# A nanobody against a CENP-V/GFA domain protein

The nanobody covered a patch of strands and loops on a CENP-V/GFA domain-containing protein from Desulfuromonadales. The patch comprised an N-terminal strand, a central loop bearing leucine, tyrosine and proline, and the C-terminal tail. All structures and binding outcomes here were computed, with no affinity measurements behind them.

Target sequence: MEGHFTGSCHCGEVAFEINGKVLNVVNCHCSICRKANGGVFSSFAVVPEEIFTVVKGGDSLTRYAMSDKGEKNFCSVCGAPVFNRNKLYPGIAVVPLGCFEEPARLTPQADIFCADRLPWVTPYGGSNCYDQGFDG

Starting nanobody: DVQLQESGGGLVQAGGSLRLSCAASGSILSMFLIGWWRQAPGKEREFVARIVNGEDILLADSVKGRFTISIDSAENTLALQMNRLKPEDTAVYYCFADGSGDYWGQGTQVTVSS

This is the structural model for those sequences.
């Protein structure tokens, strides 16, 4: 999905811009994503770092190491998550779908970690549901 | 689980070429990320190259212009073509896939003699 996309944290202190191709949009059901974001699943846009720019409020981002591989970046003023990185995904920013100004433009293409999916949550958007990511 | 098996390593003179392959028990095209990492003795494992979503390619700066990563969907293999090899490329090369978890191959030794 190619285009110009913008987004921000809830309070507007941190804003970003994406100019190019969003590689994928996924729903993650793993327990780490649930606890990190406080939702029953998390929707993310998978974006090459080279097209992802924090255009406002970069000094207001707080980095939290979720593990030895993953980090969460959130607004220090309102607490909203803005993007994540992982050492095993070099060159990739993972951007919560709820931060986009027009999130309806970004349709989830897959559900991953479905083996951890809460039993009352239906996979979103008619996407493929992988028990352990994309291997099934 | 996904099982990964590397092949194609060996001894080669500096300036030479090798082609590594990684066979997967599951569909490589269904992997979110698949790629190559390497580890020299006494050093941390370092990134070499990866493909995200079957289409987005990134190579480490140290191998850019010399290495090429590709997927052969018909053979269900990931390949790393290594050209103009240097002694600094000497390492165990690991295939890595991330879908539902972290899957690593057993590794294949590449030794580049001067």
């Amino acid at each position: 999905m190619e285009g110009h996309f913008t987004g921000s944290c809830h309070c507007g202190e941190v804003a970003f811009e994406i100019n190019g191709k969003v590689l994928n949009v996924v729903n993650c059901h793993c327990s780490i994503c649930r606890k990190a974001n406080g939702g029953v699943f998390s929707s993310f846009a998978v974006v090459p770092e080279e097209i992802f720019t924090v255009v406002k409020g970069g000094d207001s981002l707080t980095r939290y190491a979720m593990s030895d591989k993953g980090e969460k970046n959130f607004c220090s003023v309102c607490g909203a998550p803005v993007f994540n990185r992982n050492k095993l995904y070099p060159g990739i920013a993972v951007v919560p779908l709820g931060c986009f100004e027009e999130p309806a433009r970004l349709t989830p293409q897959a559900d991953i970690f479905c083996a951890d999916r809460l039993p009352w949550v239906t996979p979103y958007g008619g996407s493929n549901c992988y028990d352990q990511g994309f291997d099934g | 689980d996904v099982q990964l098996q590397e092949s194609g390593g060996g001894l080669v003179q500096a300036g030479g070429s090798l082609r590594l392959s990684c066979a997967a028990s599951g569909s490589i095209l269904s992997m979110f990320l698949i790629g190559w990492w390497r580890q020299a003795p006494g050093k941390e494992r370092e990134f070499v190259a990866r493909i995200v979503n079957g289409e987005d390619i990134l190579l480490a700066d140290s191998v850019k212009g010399r290495f090429t990563i590709s997927i052969d969907s018909a053979e269900n293999t990931l390949a790393l073509q290594m050209n103009r090899l240097k002694p600094e490329d000497t390492a165990v090369y690991y295939c890595f896939a991330d879908g539902s978890g972290d899957y690593w191959g057993q590794g294949t030794q590449v030794t580049v003699s001067s």

Numbering is sequential along each chain and follows no antibody scheme. Each trial mutated the current lead, the best nanobody up to that point, and only improvements were carried forward.

## CDR3 and CDR2 across the patch

In trial 1, the CDR3 mutation S100G left predicted binding about the same. The serine had rested against target Q132, whereas glycine only grazed target F113, suggesting that the serine contact contributed little.

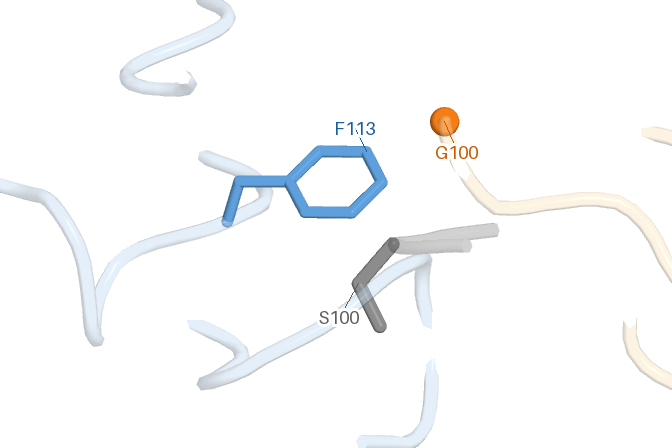
S100G near target F113, with the old binder laid onto the new pose (old side chain gray, new orange, target residues blue). Throughout, dashed lines are the polar contacts of just the one model drawn; the description keeps to bonds found in a majority of the models.

Trial 2 combined N53I+D98Q and was predicted to weaken binding greatly. In CDR2, N53 had hydrogen-bonded to the target's L23 backbone and to N24, while D98 in CDR3 had hydrogen-bonded to target Y89. The variant could not be placed reliably. Disruption of these bonds was a plausible cause, but neither mutation could be singled out.

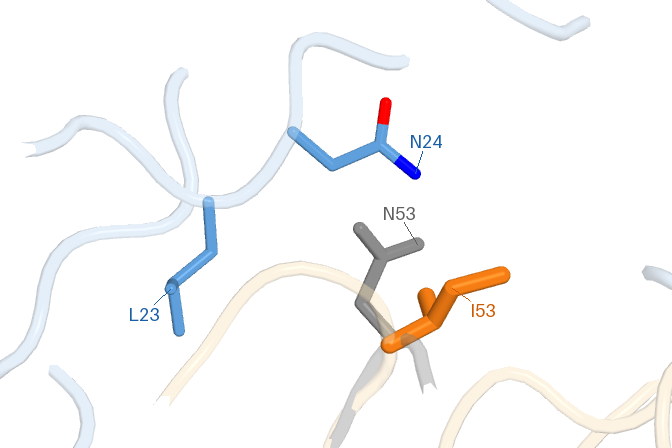
N53I beside target L23 and N24, with the variant laid onto the earlier pose.

R50Q, in CDR2, was predicted to weaken binding in trial 3. The arginine had donated a hydrogen bond to the backbone of target P90. The shorter, neutral glutamine may have been unable to replace it, although no dependable pose emerged to show this.

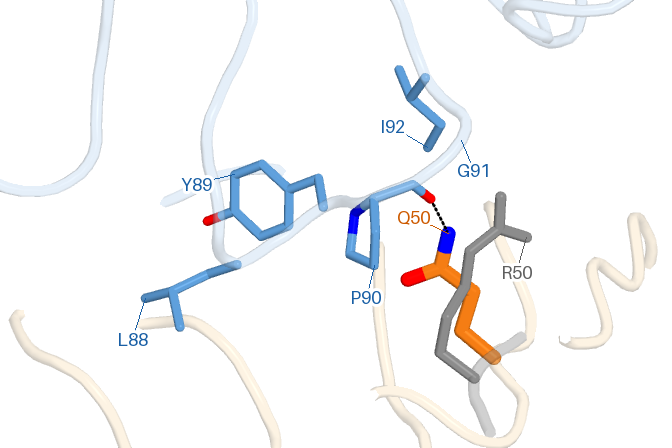
R50Q beside the target segment from L88 to I92.

Trial 4 introduced S100R, which was predicted to strengthen binding and became the current lead. Arginine kept the contact with target Q132 and added packing and a salt bridge with target D135. Its length and positive charge probably suited this acidic end of the tail.

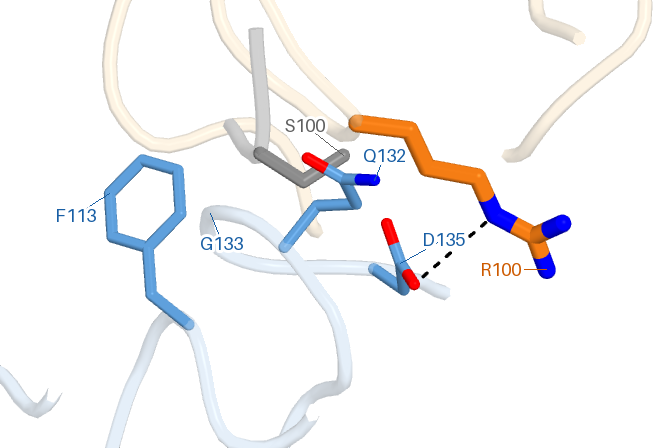
S100R with target F113, Q132, G133 and D135.

With R50N in trial 5, predicted binding weakened sharply. Arginine's hydrogen bond to target P90 and packing against target I92 gave way to faint contacts with target L88 and Y89. The pose shifted, separating binder F32 from target V46 and Y89, and binder V52 from target I92. Together with R50Q, this suggested that arginine's reach helped to seat the nanobody.

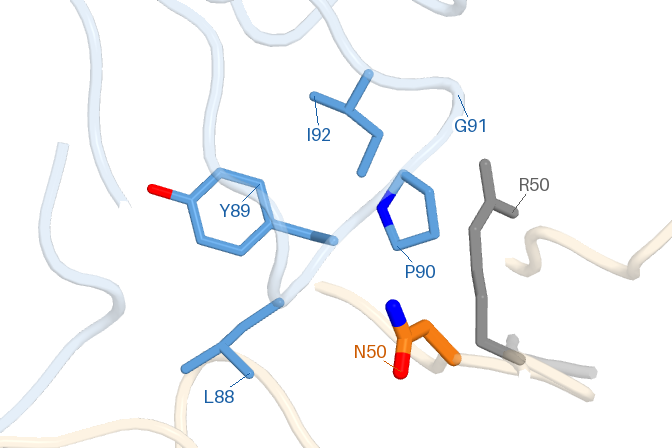
R50N with target L88, Y89, P90, G91 and I92.

## The target's tail and the polar contacts

Trial 6, S30N+R100E, was predicted to weaken binding. In CDR1, S30 had hydrogen-bonded to the backbone of target D135 and G136, but asparagine scarcely met the tail. Glutamate lost the salt bridge to target D135 and lay against target F113, near the like charge of target D116. Binder G99 also lost a backbone hydrogen bond to target G133. Either mutation could have contributed.

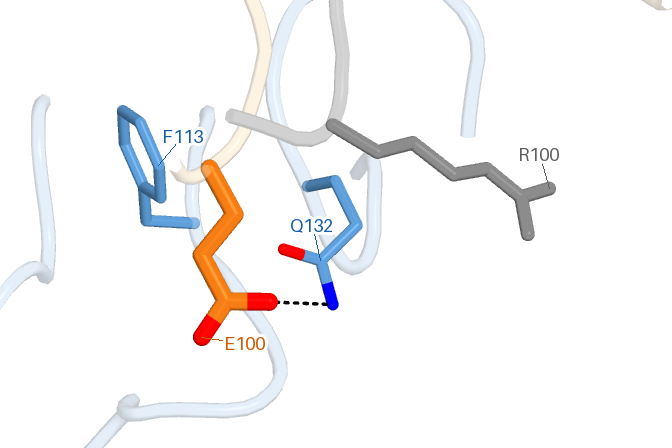
R100E near target F113 and Q132, with the old binder laid onto the new pose.

The CDR3 mutation D102E made no appreciable difference to predicted binding in trial 7 and was set aside. Where aspartate had only brushed target L88, the longer glutamate packed against it and formed a salt bridge with target K69. Loss of the backbone bond between binder G99 and target G133 may have offset these gains.

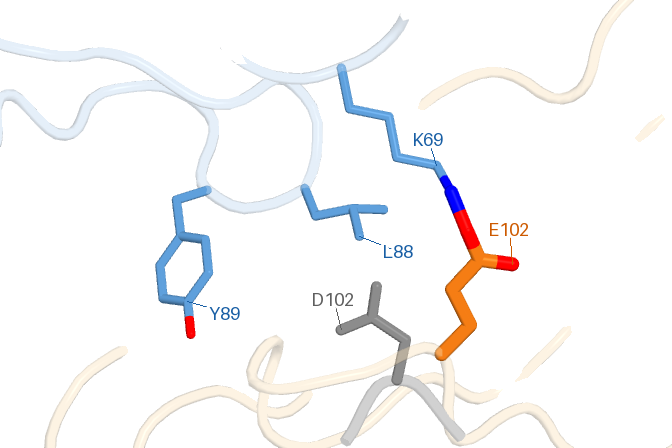
D102E with target K69, L88 and Y89.

In trial 8, N53S+D102N left predicted binding essentially unchanged. Serine gave up the hydrogen bonds to target L23 and N24, while binder position 102 stayed in marginal contact with target L88. The N53 bonds thus appeared dispensable here, which hinted that their loss alone did not explain trial 2.

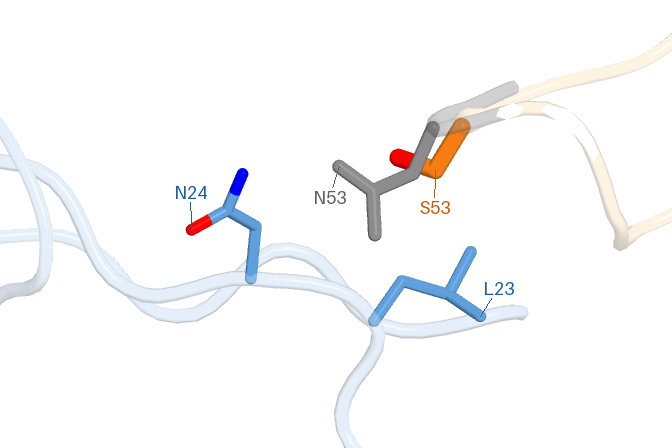
N53S beside target L23 and N24.

D56A+R100D, tested in trial 9, was predicted to weaken binding severely and gave no trustworthy pose. It removed the CDR2 aspartate that had lain against target L23 and the arginine paired with target D135. Repulsion from the acidic target surface would fit both this result and trial 6, but neither trial isolated position 100.

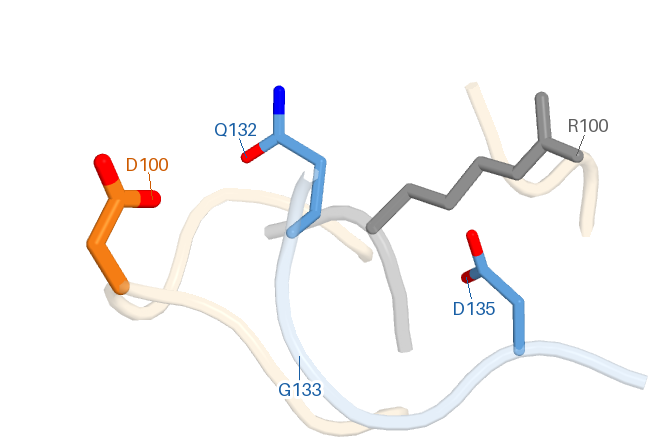
R100D near target Q132, G133 and D135, with the variant laid onto the earlier pose.

## The central loop and nearby hydrophobic residues

Trial 10 made the CDR2 mutation L58N, and predicted binding became far weaker. Leucine had packed against target P90. The variant could not be positioned with confidence, but a polar amide of similar size was presumably a poor partner for the nonpolar proline ring.

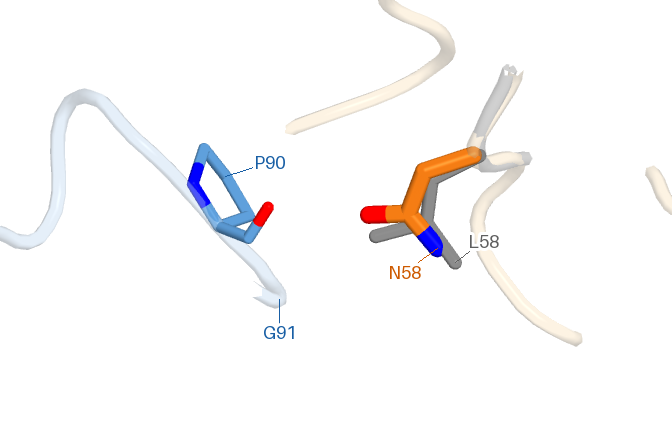
L58N near target P90 and G91, with the variant laid onto the earlier pose.

In trial 11, L33F+G99D was predicted to weaken binding. The CDR1 phenylalanine retained leucine's contact with target Y89 and also reached P90. However, glycine's backbone hydrogen bonds to target G133 and F134 disappeared, and the new aspartate sat near target D135. Amid other rearrangements, binder F32 left target Y89. Lost backbone pairing and charge repulsion offered a likely explanation, although the mutations were not separated.

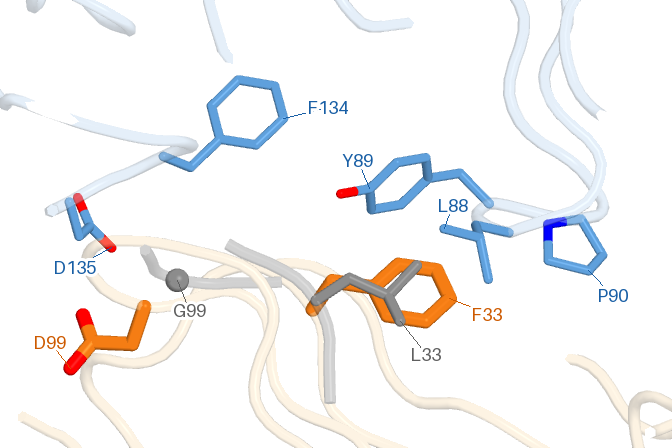
L33F+G99D with target L88, Y89, P90, F134 and D135.

The CDR1 pair M31F+F32L was predicted to strengthen binding in trial 12 and joined R100 in the current lead. Position 31 exchanged a glancing contact with target F134 for one with D135. Leucine at 32 kept target Y89 and F134 but lost V46, while binder E55 gained packing against target L23. These small changes did not clearly explain the improvement.

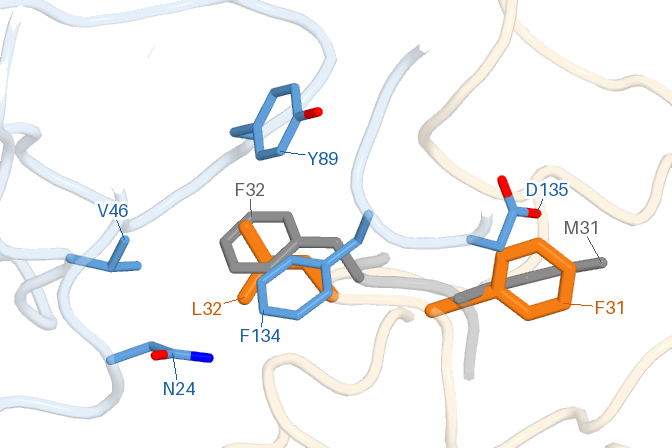
M31F+F32L with target N24, V46, Y89, F134 and D135.

## The tail and the N-terminal strand

Trial 13 combined R100Y+D102E, which was predicted to strengthen binding, and both mutations were kept. Tyrosine surrendered the salt bridge to target D135 but lay along the tail from Q132 to D135. Position 102 traded the salt bridge that aspartate had by then formed with target K69 for packing on target L88, which binder W104 also reached. Because D102E alone had been neutral, the broad aromatic contact seemed the likelier cause, though that test had used an earlier lead.

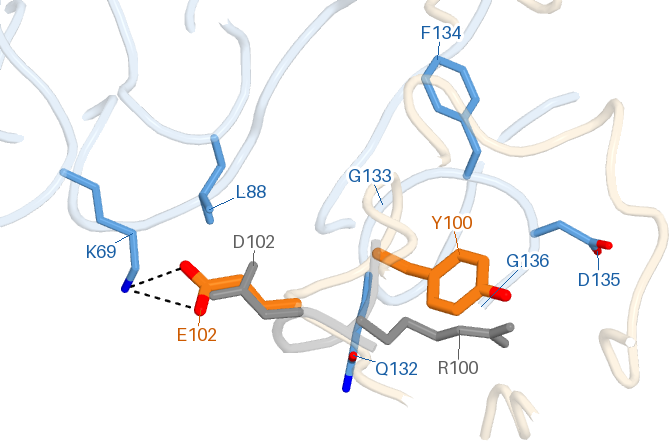
R100Y+D102E with target K69, L88 and the tail from Q132 to G136.

Predicted binding weakened with the CDR2 mutation E55M in trial 14. Methionine preserved the packing against target K21 and L23 but could not form glutamate's salt bridge with that lysine. Charge therefore appeared to matter here beyond simply filling space.

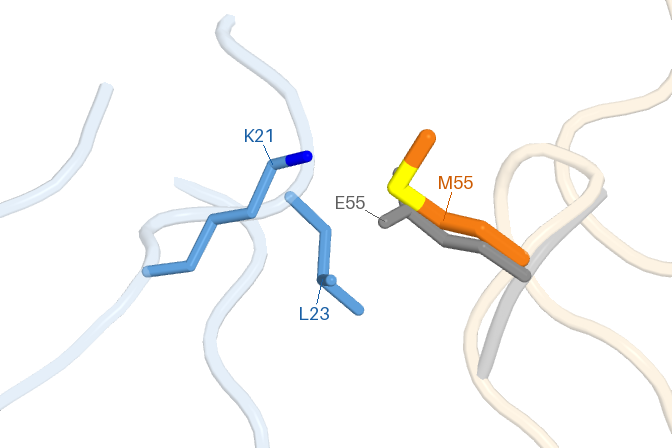
E55M beside target K21 and L23.

Trial 15, L32F+Y100N, was predicted to weaken binding greatly. The restored phenylalanine regained target V46, but asparagine engaged only Q132 of the target's tail, through packing and a backbone hydrogen bond. Packing of binder E55 on target L23 and binder W104 on target L88 also vanished. The result fitted a benefit from broad coverage of the tail, though the reversion at 32 may have shared responsibility.

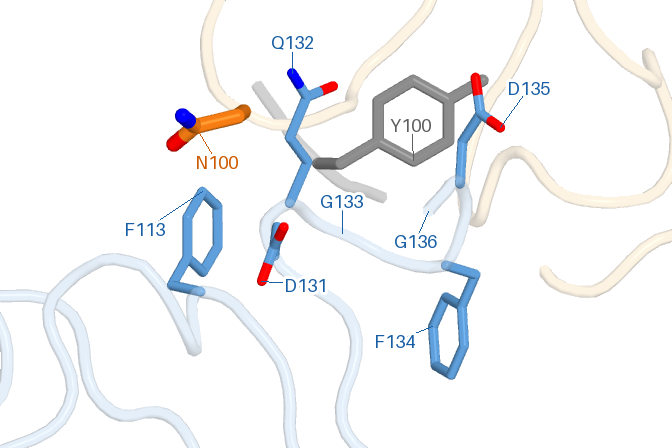
Y100N with target F113 and the tail from D131 to G136.

## The interface as a whole

The best design came from trial 13 and carried M31F+F32L+S100Y+D102E relative to the start. It was predicted to bind far more strongly than the starting nanobody, and its interface was modelled with moderate confidence.

Final nanobody: DVQLQESGGGLVQAGGSLRLSCAASGSILSFLLIGWWRQAPGKEREFVARIVNGEDILLADSVKGRFTISIDSAENTLALQMNRLKPEDTAVYYCFADGYGEYWGQGTQVTVSS

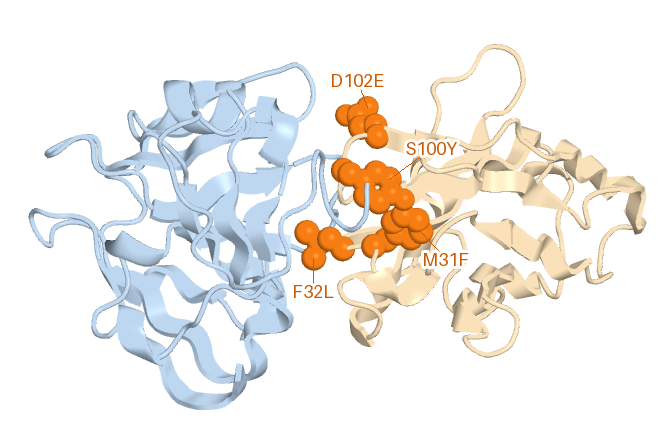
The final complex, with the target pale blue, the binder pale orange and side chains that differ from the start as orange spheres.

The predictions favored a binder that surrounded the target's central loop with nonpolar side chains: L32 and L33 against target Y89, F47 and L58 against target P90, and W37, F96 and W104 against target L88. Binder D98 added a hydrogen bond to target Y89. Single mutations most directly supported arginine at 50 to reach the loop's backbone, a hydrophobic residue at 58, and an acid at 55 opposite target K21. Along the tail, the predictions favored glycine at 99 for backbone pairing and a large residue at 100, either arginine or, apparently better, tyrosine. Binder positions 53 and 102 tolerated modest polar changes. The changes to avoid were shorter amides at 50, a polar residue at 58 and loss of charge at 55, along with acids at 99 or 100, for which the evidence came only from paired mutations.